The target was a replication initiation factor domain-containing protein from Gammaproteobacteria.

Target sequence: MDYHVTRADACVDWVEEGLFDSLSAHLIAYAKDNGISINQQGDWARGQARTLYLGSPQSPVRICLYEKGYEQGGGAPLDWTRLEVRVKPK

Starting nanobody, numbered sequentially rather than by an antibody scheme: QVQLQESGGGLVQAGGSLRLSCAASGSVSSLDPIGWYRQAPGKQREFVAISPPLQPILAGSVKGRFTISRDNAKNTVYLQMNSLEPEDTAVYYCNVDRGITDYWGQGTQVTVSA

The predicted pose of the binder on its target:
Amino acid sequence: MDYHVTRADACVDWVEEGLFDSLSAHLIAYAKDNGISINQQGDWARGQARTLYLGSPQSPVRICLYEKGYEQGGGAPLDWTRLEVRVKPK
Amino acid sequence: QVQLQESGGGLVQAGGSLRLSCAASGSVSSLDPIGWYRQAPGKQREFVAISPPLQPILAGSVKGRFTISRDNAKNTVYLQMNSLEPEDTAVYYCNVDRGITDYWGQGTQVTVSA
Repeated sequence: MDYHVTRADACVDWVEEGLFDSLSAHLIAYAKDNGISINQQGDWARGQARTLYLGSPQSPVRICLYEKGYEQGGGAPLDWTRLEVRVKPK
Repeated sequence: QVQLQESGGGLVQAGGSLRLSCAASGSVSSLDPIGWYRQAPGKQREFVAISPPLQPILAGSVKGRFTISRDNAKNTVYLQMNSLEPEDTAVYYCNVDRGITDYWGQGTQVTVSA
């Protein structure tokens, strides 16, 4: 049986139409201006179930912005945006 | 570690009310989102409500009937369920949702009779 230490993550949640679009655009511009790597997953063409990563997978700190409602199922608000700061212990 | 203990479930007639409680203990703070999910027999677990620091979030199917509140002094989250319908019958689970989280309670049964 494996025991896992919880990562020191922080998150903020909003339910607001259009917030993911505006916030992701600001974060992408910030990352480009500062040489921070960007990874985009999900259906960006349709604007559904999107995830934005700032920082490389090797980074000890990554920012993750995503449309959390799509992963919840069961009538969760689809305009639910979550911002996370993910810290990798090493 | 985090431990979650649900209470307040039971049998109620349609139109009635119940209040569920989730007492959290261990390494949990007032900044950790705590929420409720439910699972009816033969169905997938579905989101009901969550109480993150900024604002509560509820599933569309329960908005206007359910409310979620938090007592940080007791590290306890409450789900007030009003105007209950038979379709609300399920086991209700408390959850700490820190992004990558695995902390779940044991569940409490809610049964709504016609």

All structures and effects on binding described here were computed, not measured.

The first variant, D102Y, replaced a CDR3 aspartate that had no lasting contact with the target. Predicted binding was stronger, and the variant became the incumbent. The tyrosine hydrogen-bonded to target K68, probably because it could reach farther than the short aspartate.

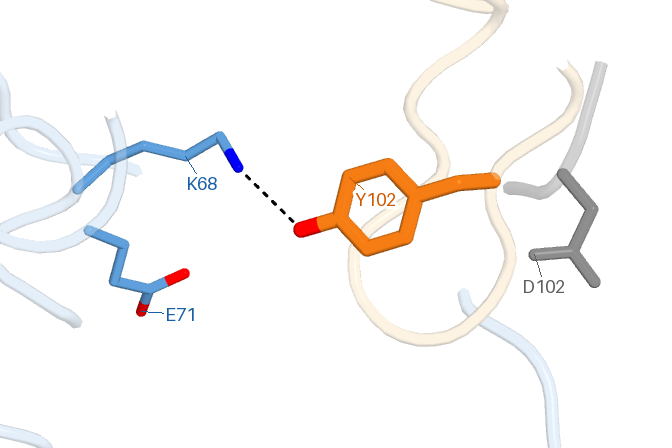
D102Y beside target K68 and E71, with the old side chain gray, the new one orange and target residues blue. Only one of the repeated predictions is pictured each time, with dashes for its possible hydrogen bonds; some don't hold up in repeat predictions, and the text doesn't count them.

In P33E+I57W+L58M+I100Q, the outgoing P33 had rested on target C11, I57 on V15, P77 and W80, and I100 on T6 and R86, while L58 grazed P77. The modelled interaction got much weaker. No reliable pose emerged, so the contacts could not explain the loss.

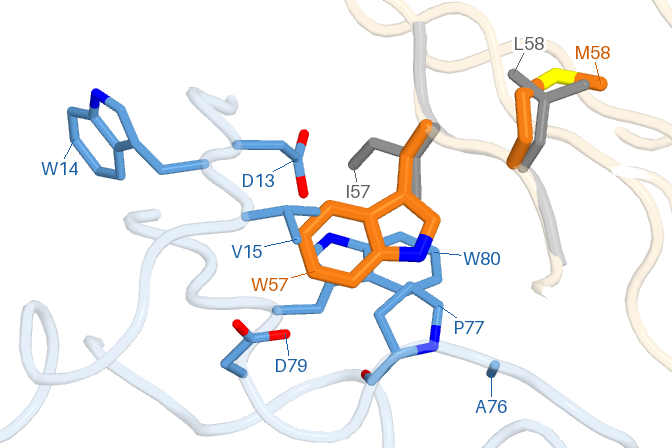
I57W and L58M laid onto the incumbent's pose, near target V15, P77 and W80.

G99K added a side chain where CDR3 had brushed target Y66, R82 and E84. By the model, this variant was less likely to bind. The lysine gained packing, backbone hydrogen bonds and a salt bridge to target E71, but binder D97 lost its salt bridge to R82. Accommodating the lysine may have disturbed a more valuable pairing.

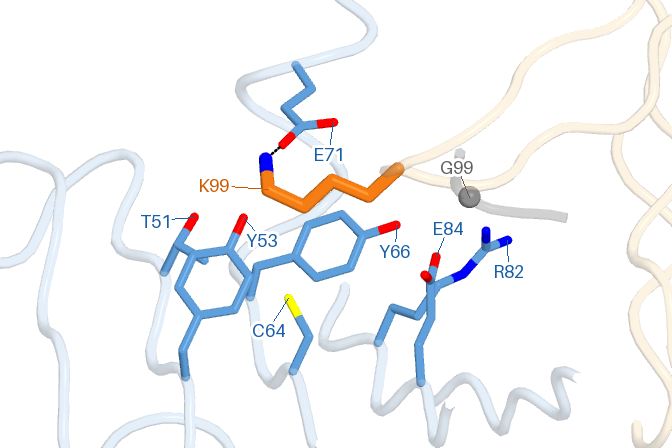
G99K among target Y66, E71, R82 and E84.

P52V+I57G+L58S+D97Y altered three CDR2 residues lying by target D13, V15, P77 and W80, and removed the aspartate that paired with target K68 and R82. Predicted binding fell sharply. The model found no dependable placement, although losing both a hydrophobic side chain and two salt bridges was a plausible cause.

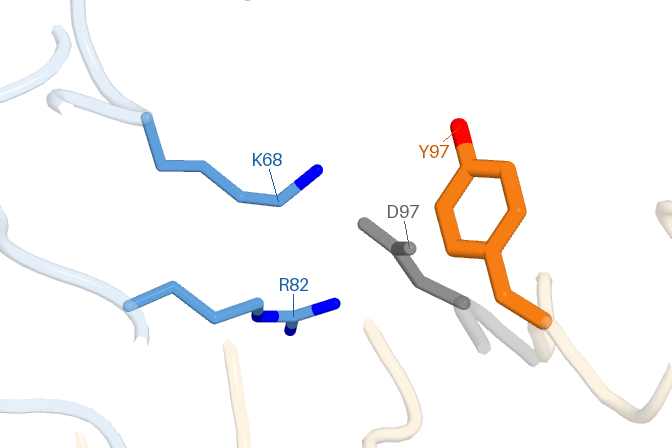
D97Y laid onto the incumbent's pose, beside target K68 and R82.

P52S+L58Y+I100H replaced the proline against target D13, the leucine skimming P77 and the isoleucine against T6 and R86. The modelled interaction got stronger, making this the incumbent. S52 hydrogen-bonded to target D13, and H100 to R7 while packing against R86; Y58 remained peripheral. Binder Q55 also engaged target W14 and the V15 backbone, and I57 reached D13, though A59 loosened from G75. Better polar pairing probably helped, but no swap could be credited alone.

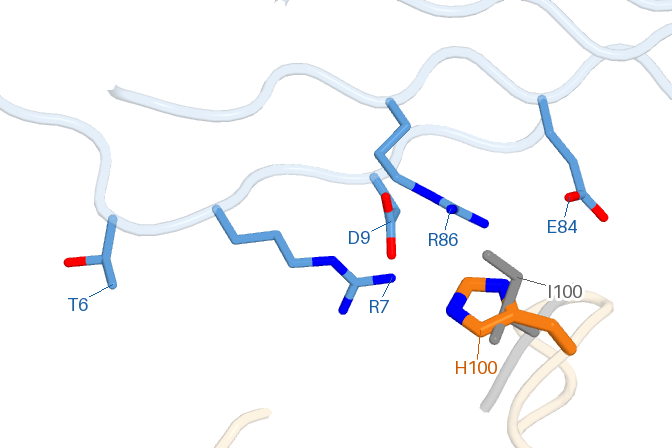
I100H near target T6, R7 and R86.

S52P+P53A+A59L+G99F undid the serine bonded to target D13 and changed residues lightly touching target C11, G74, G75 and the E84 region. The variant was far less likely to bind, by the model. L59 packed against target G75 and F99 against D9 and E84 through R86, but the D13 hydrogen bond vanished, as did binder Q55's contacts. The added bulk apparently could not compensate for a looser CDR2.

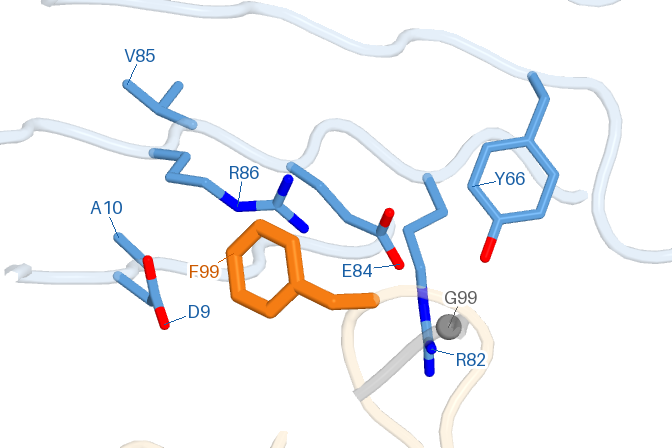
G99F near target D9, E84, V85 and R86.

R98E reversed the charge of a CDR3 residue that only grazed target C11, R82 and E84. Predicted binding weakened. The glutamate found no partner, while binder D97 lost its backbone hydrogen bond to target R82 and lay close to the like-charged E84. Binder H100 traded target R7 for E84. The arginine may have helped position the loop beside this acidic residue.

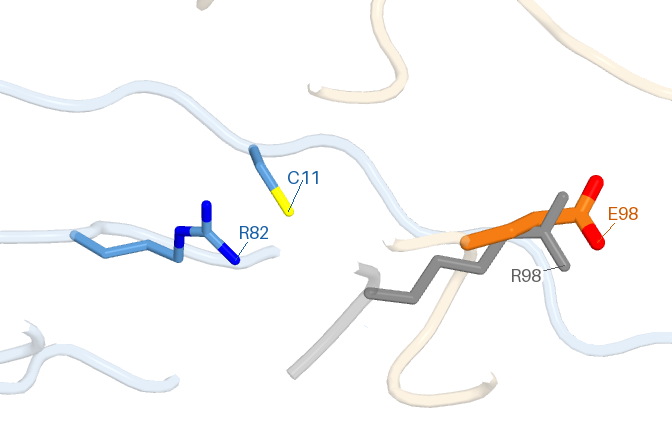
R98E beside target C11 and R82.

Of the residues replaced in S29T+S30P+P53I+P56N, only P53 had met the target, slightly, at C11. The model judged this variant more likely to bind, and it became the incumbent. I53 packed against target V12, the other three stayed out of contact, and binder H100 lost its bond to R7. The new hydrophobic contact was a reasonable explanation, though changes in loop shape could also have contributed.

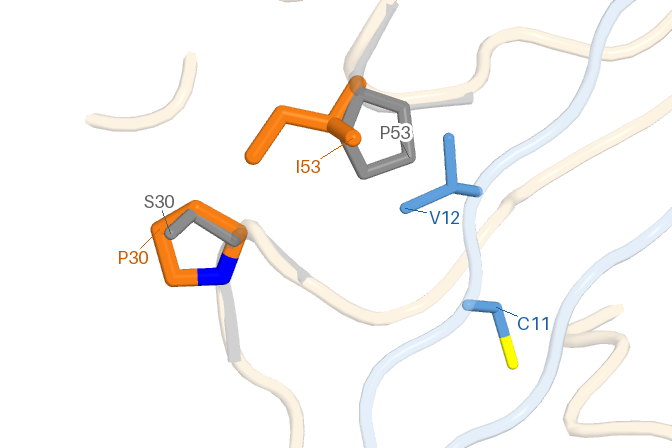
P53I and S30P, with target C11 and V12.

L54F+I57F+A59M+G99A enlarged four residues: L54 had lain on target V12 and W14, I57 on D13, V15, P77 and W80, and the others had made glancing contacts. The modelled interaction weakened greatly. F54 lost target W14 and F57 lost P77. Despite new contacts elsewhere, binder G60's backbone bond to target G75 also broke, suggesting that the larger side chains shifted the nanobody.

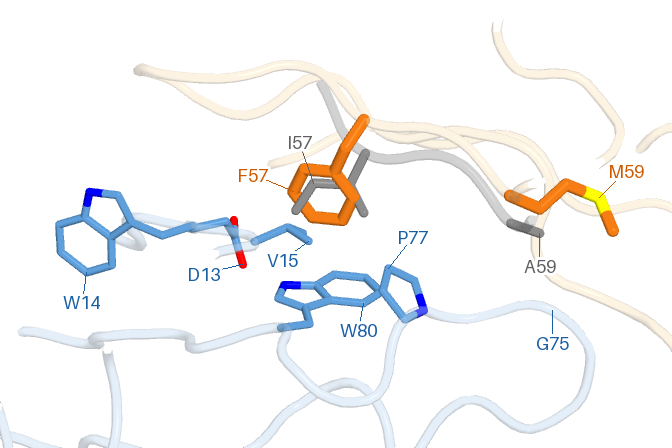
I57F and A59M near target V15, G75, P77 and W80.

L31N+I50D+L54I replaced binder residues packed against target A10, W80 and the V12/W14 pair, respectively. Predicted binding was much weaker. N31 bonded to the target's D9 backbone, I54 kept the leucine's partners, and D50 paired with target R82 but approached the negative D13. Binder Y37, Q55 and G60 lost hydrogen bonds. An acid was probably ill suited to this spot between a tryptophan and another acid.

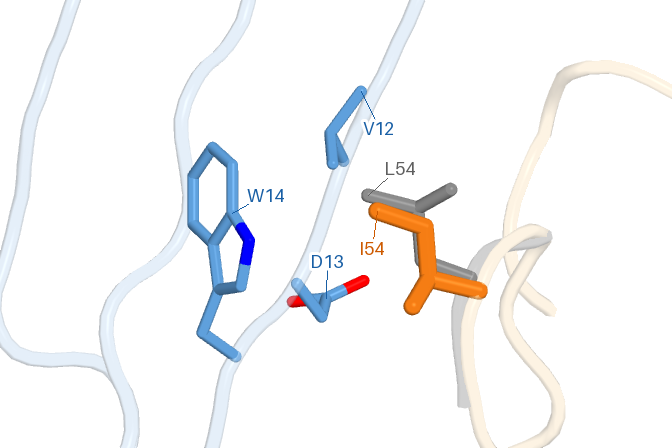
L54I beside target V12, D13 and W14.

P33S+I50E+L54W+Y102D changed residues resting on target C11, W80, V12 and W14, along with the tyrosine bonded to K68. By the model, binding became far less likely. S33 bonded to target D13, E50 paired with R82 and W54 kept both partners, but the bonds to target K68 from position 102 and to G75 from G60 disappeared. Reverting the tyrosine probably accounted for part of the loss.

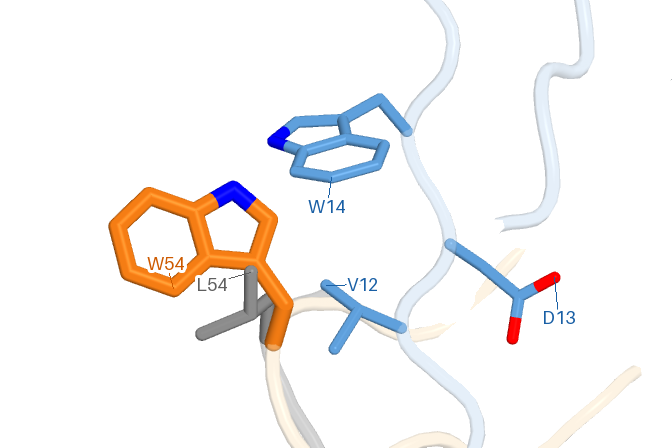
L54W beside target V12, D13 and W14.

In A59L+D97Q+H100K, the alanine had skimmed target G75, the aspartate had paired with K68 and R82, and the histidine had lain against R86. Predicted binding dropped steeply. Q97 hydrogen-bonded to target Y66 and K68, K100 left R86, and L59 packed against G75. Neutral hydrogen bonds seemed a poor substitute for two salt bridges.

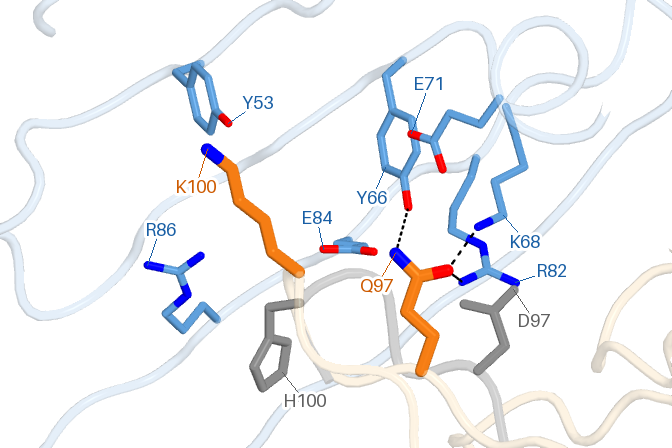
D97Q and H100K near target Y66, K68, R82 and R86.

P33N+S52A+I53P+H100R replaced residues contacting target C11, D13, V12 and R86, in that order. The modelled interaction got weaker. N33 bonded to target D13, but A52 could not, and P53 lost V12. R100 sat near the target's positive R7 and R86, so repulsion may have compounded the lost CDR2 contacts.

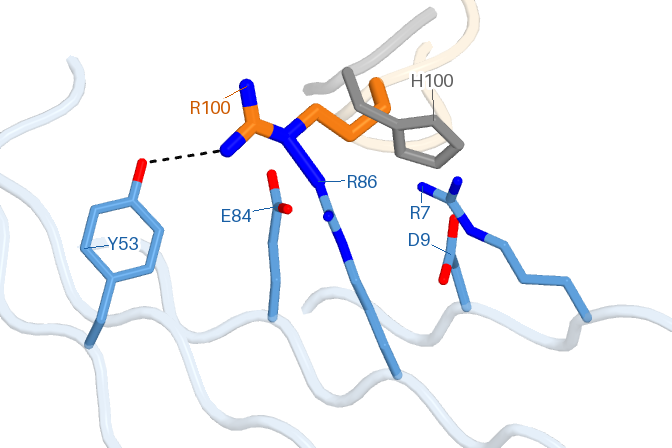
H100R near target R7 and R86.

Q55Y exchanged a glutamine that packed against target W14 and hydrogen-bonded to the V15 backbone. This variant was less likely to bind, by the model. Tyrosine retained the packing but not the bond, and binder I57 slipped from target D13. The amide's fit to the strand backbone evidently mattered more than an added ring.

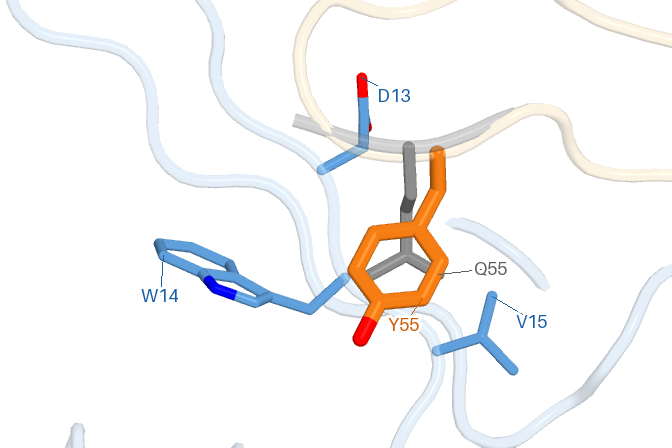
Q55Y beside target D13, W14 and V15.

L54E+Q55W+I57F reworked the CDR2 residues covering target V12 through V15, P77 and W80. Predicted binding was far weaker. E54 lost contact, W55 only brushed the strand, and F57 left target P77 and W80. A charge and two rings probably matched this largely nonpolar surface poorly.

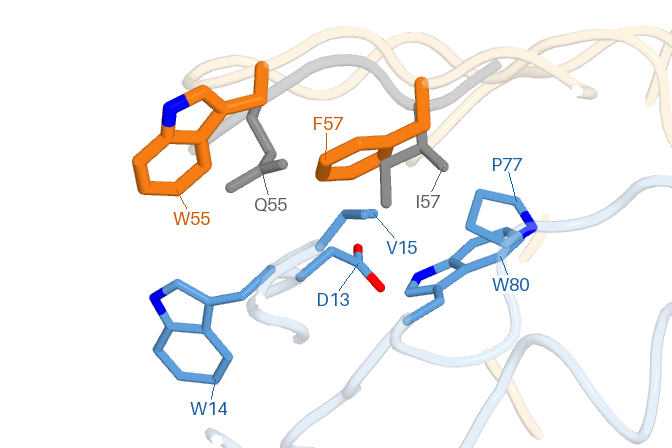
I57F and Q55W near target W14, V15, P77 and W80.

P33N+S52P+H100I+Y102E changed the binder's contacts with target C11, D13, R86 and K68. A large weakening of the modelled interaction followed. N33 bonded to target D13, and P52 and I100 still packed, but E102 found no partner. Losing the hydrogen bonds of binder S52, Y102 and D97's backbone link to R82 offered a likely explanation.

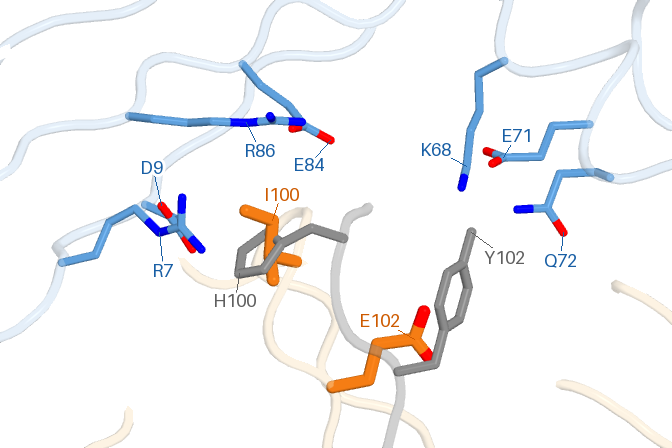
H100I and Y102E near target K68, E71 and R86.

P33D+R98E+H100D placed acids where the binder had rested on target C11 and R86 and grazed R82 and E84. The model made binding much less likely. D33 and D100 formed salt bridges with target R82 and R7, but D33 neighboured D13, and binder D97 lost its backbone bond. This mixed-charge surface apparently tolerated extra acids poorly.

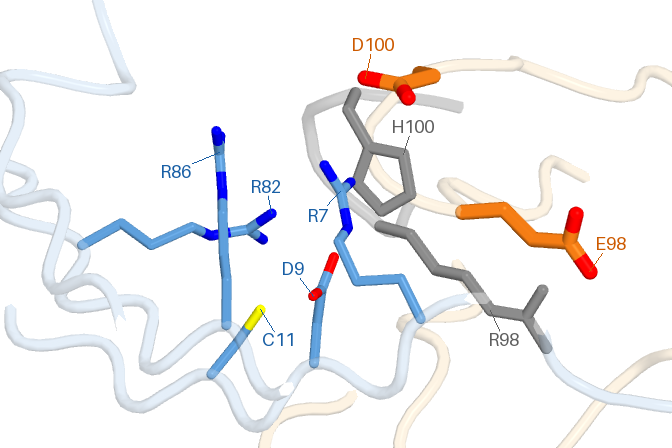
H100D and R98E near target R7, D9, R82 and R86.

S52Q+Q55L+I57Y+G99R replaced the residues hydrogen-bonded to target D13 and V15, the isoleucine against P77 and W80, and the glycine near E84. Predicted binding weakened greatly. With no trustworthy pose, the cause could not be traced.

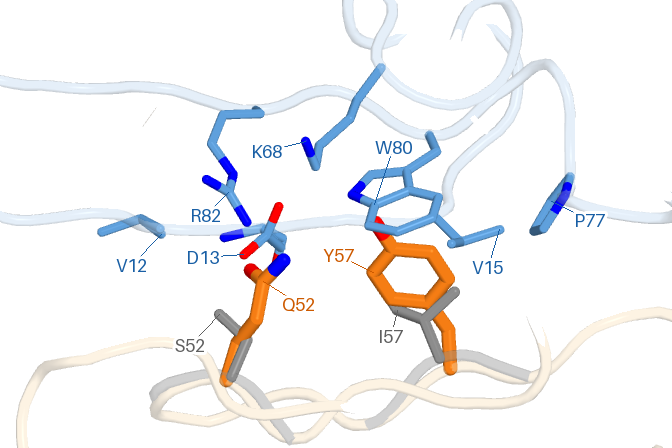
I57Y and S52Q laid onto the incumbent's pose, near target D13, V15, P77 and W80.

The best design combined D102Y, P52S+L58Y+I100H and S29T+S30P+P53I+P56N. Its predicted binding was far stronger than that of the starting nanobody, and its interface was modelled with confidence.

Final sequence: QVQLQESGGGLVQAGGSLRLSCAASGSVTPLDPIGWYRQAPGKQREFVAISSILQNIYAGSVKGRFTISRDNAKNTVYLQMNSLEPEDTAVYYCNVDRGHTYYWGQGTQVTVSA

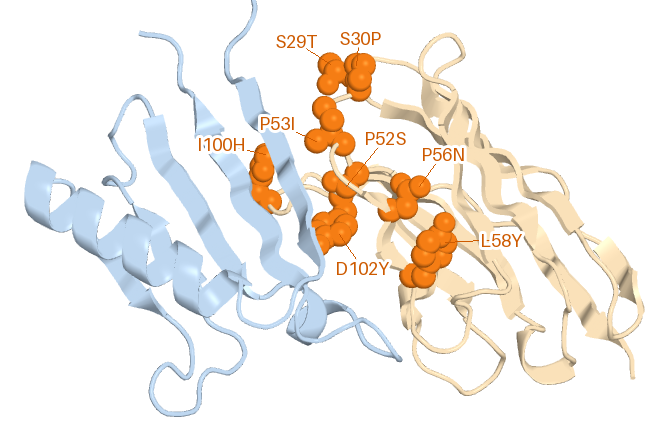
The final complex, with the target pale blue, the binder pale orange and side chains differing from the start as orange spheres.

The predictions favored a binder that covered the target's A10 to V15 strand and W80 with compact nonpolar side chains: L31, P33, I50, I53, L54 and I57. They also favored well-placed polar groups, namely S52 for target D13, Q55 for the V15 backbone, D97 for K68 and R82, and Y102 for K68. Binder H100 lay against target R86, while framework Y37, F47 and G60 held target Q72, W80 and G75.

Single swaps supported keeping binder Q55, R98, G99 and Y102; the other preferences rested on combined swaps or modelled contacts. Variants fared worse with aromatics at binder positions 54, 55 or 57, acids at 33, 50, 98 or 102, any side chain tried at 99, or a charge at 100. New salt bridges and extra packing were generally not favored when established hydrogen bonds were lost with them.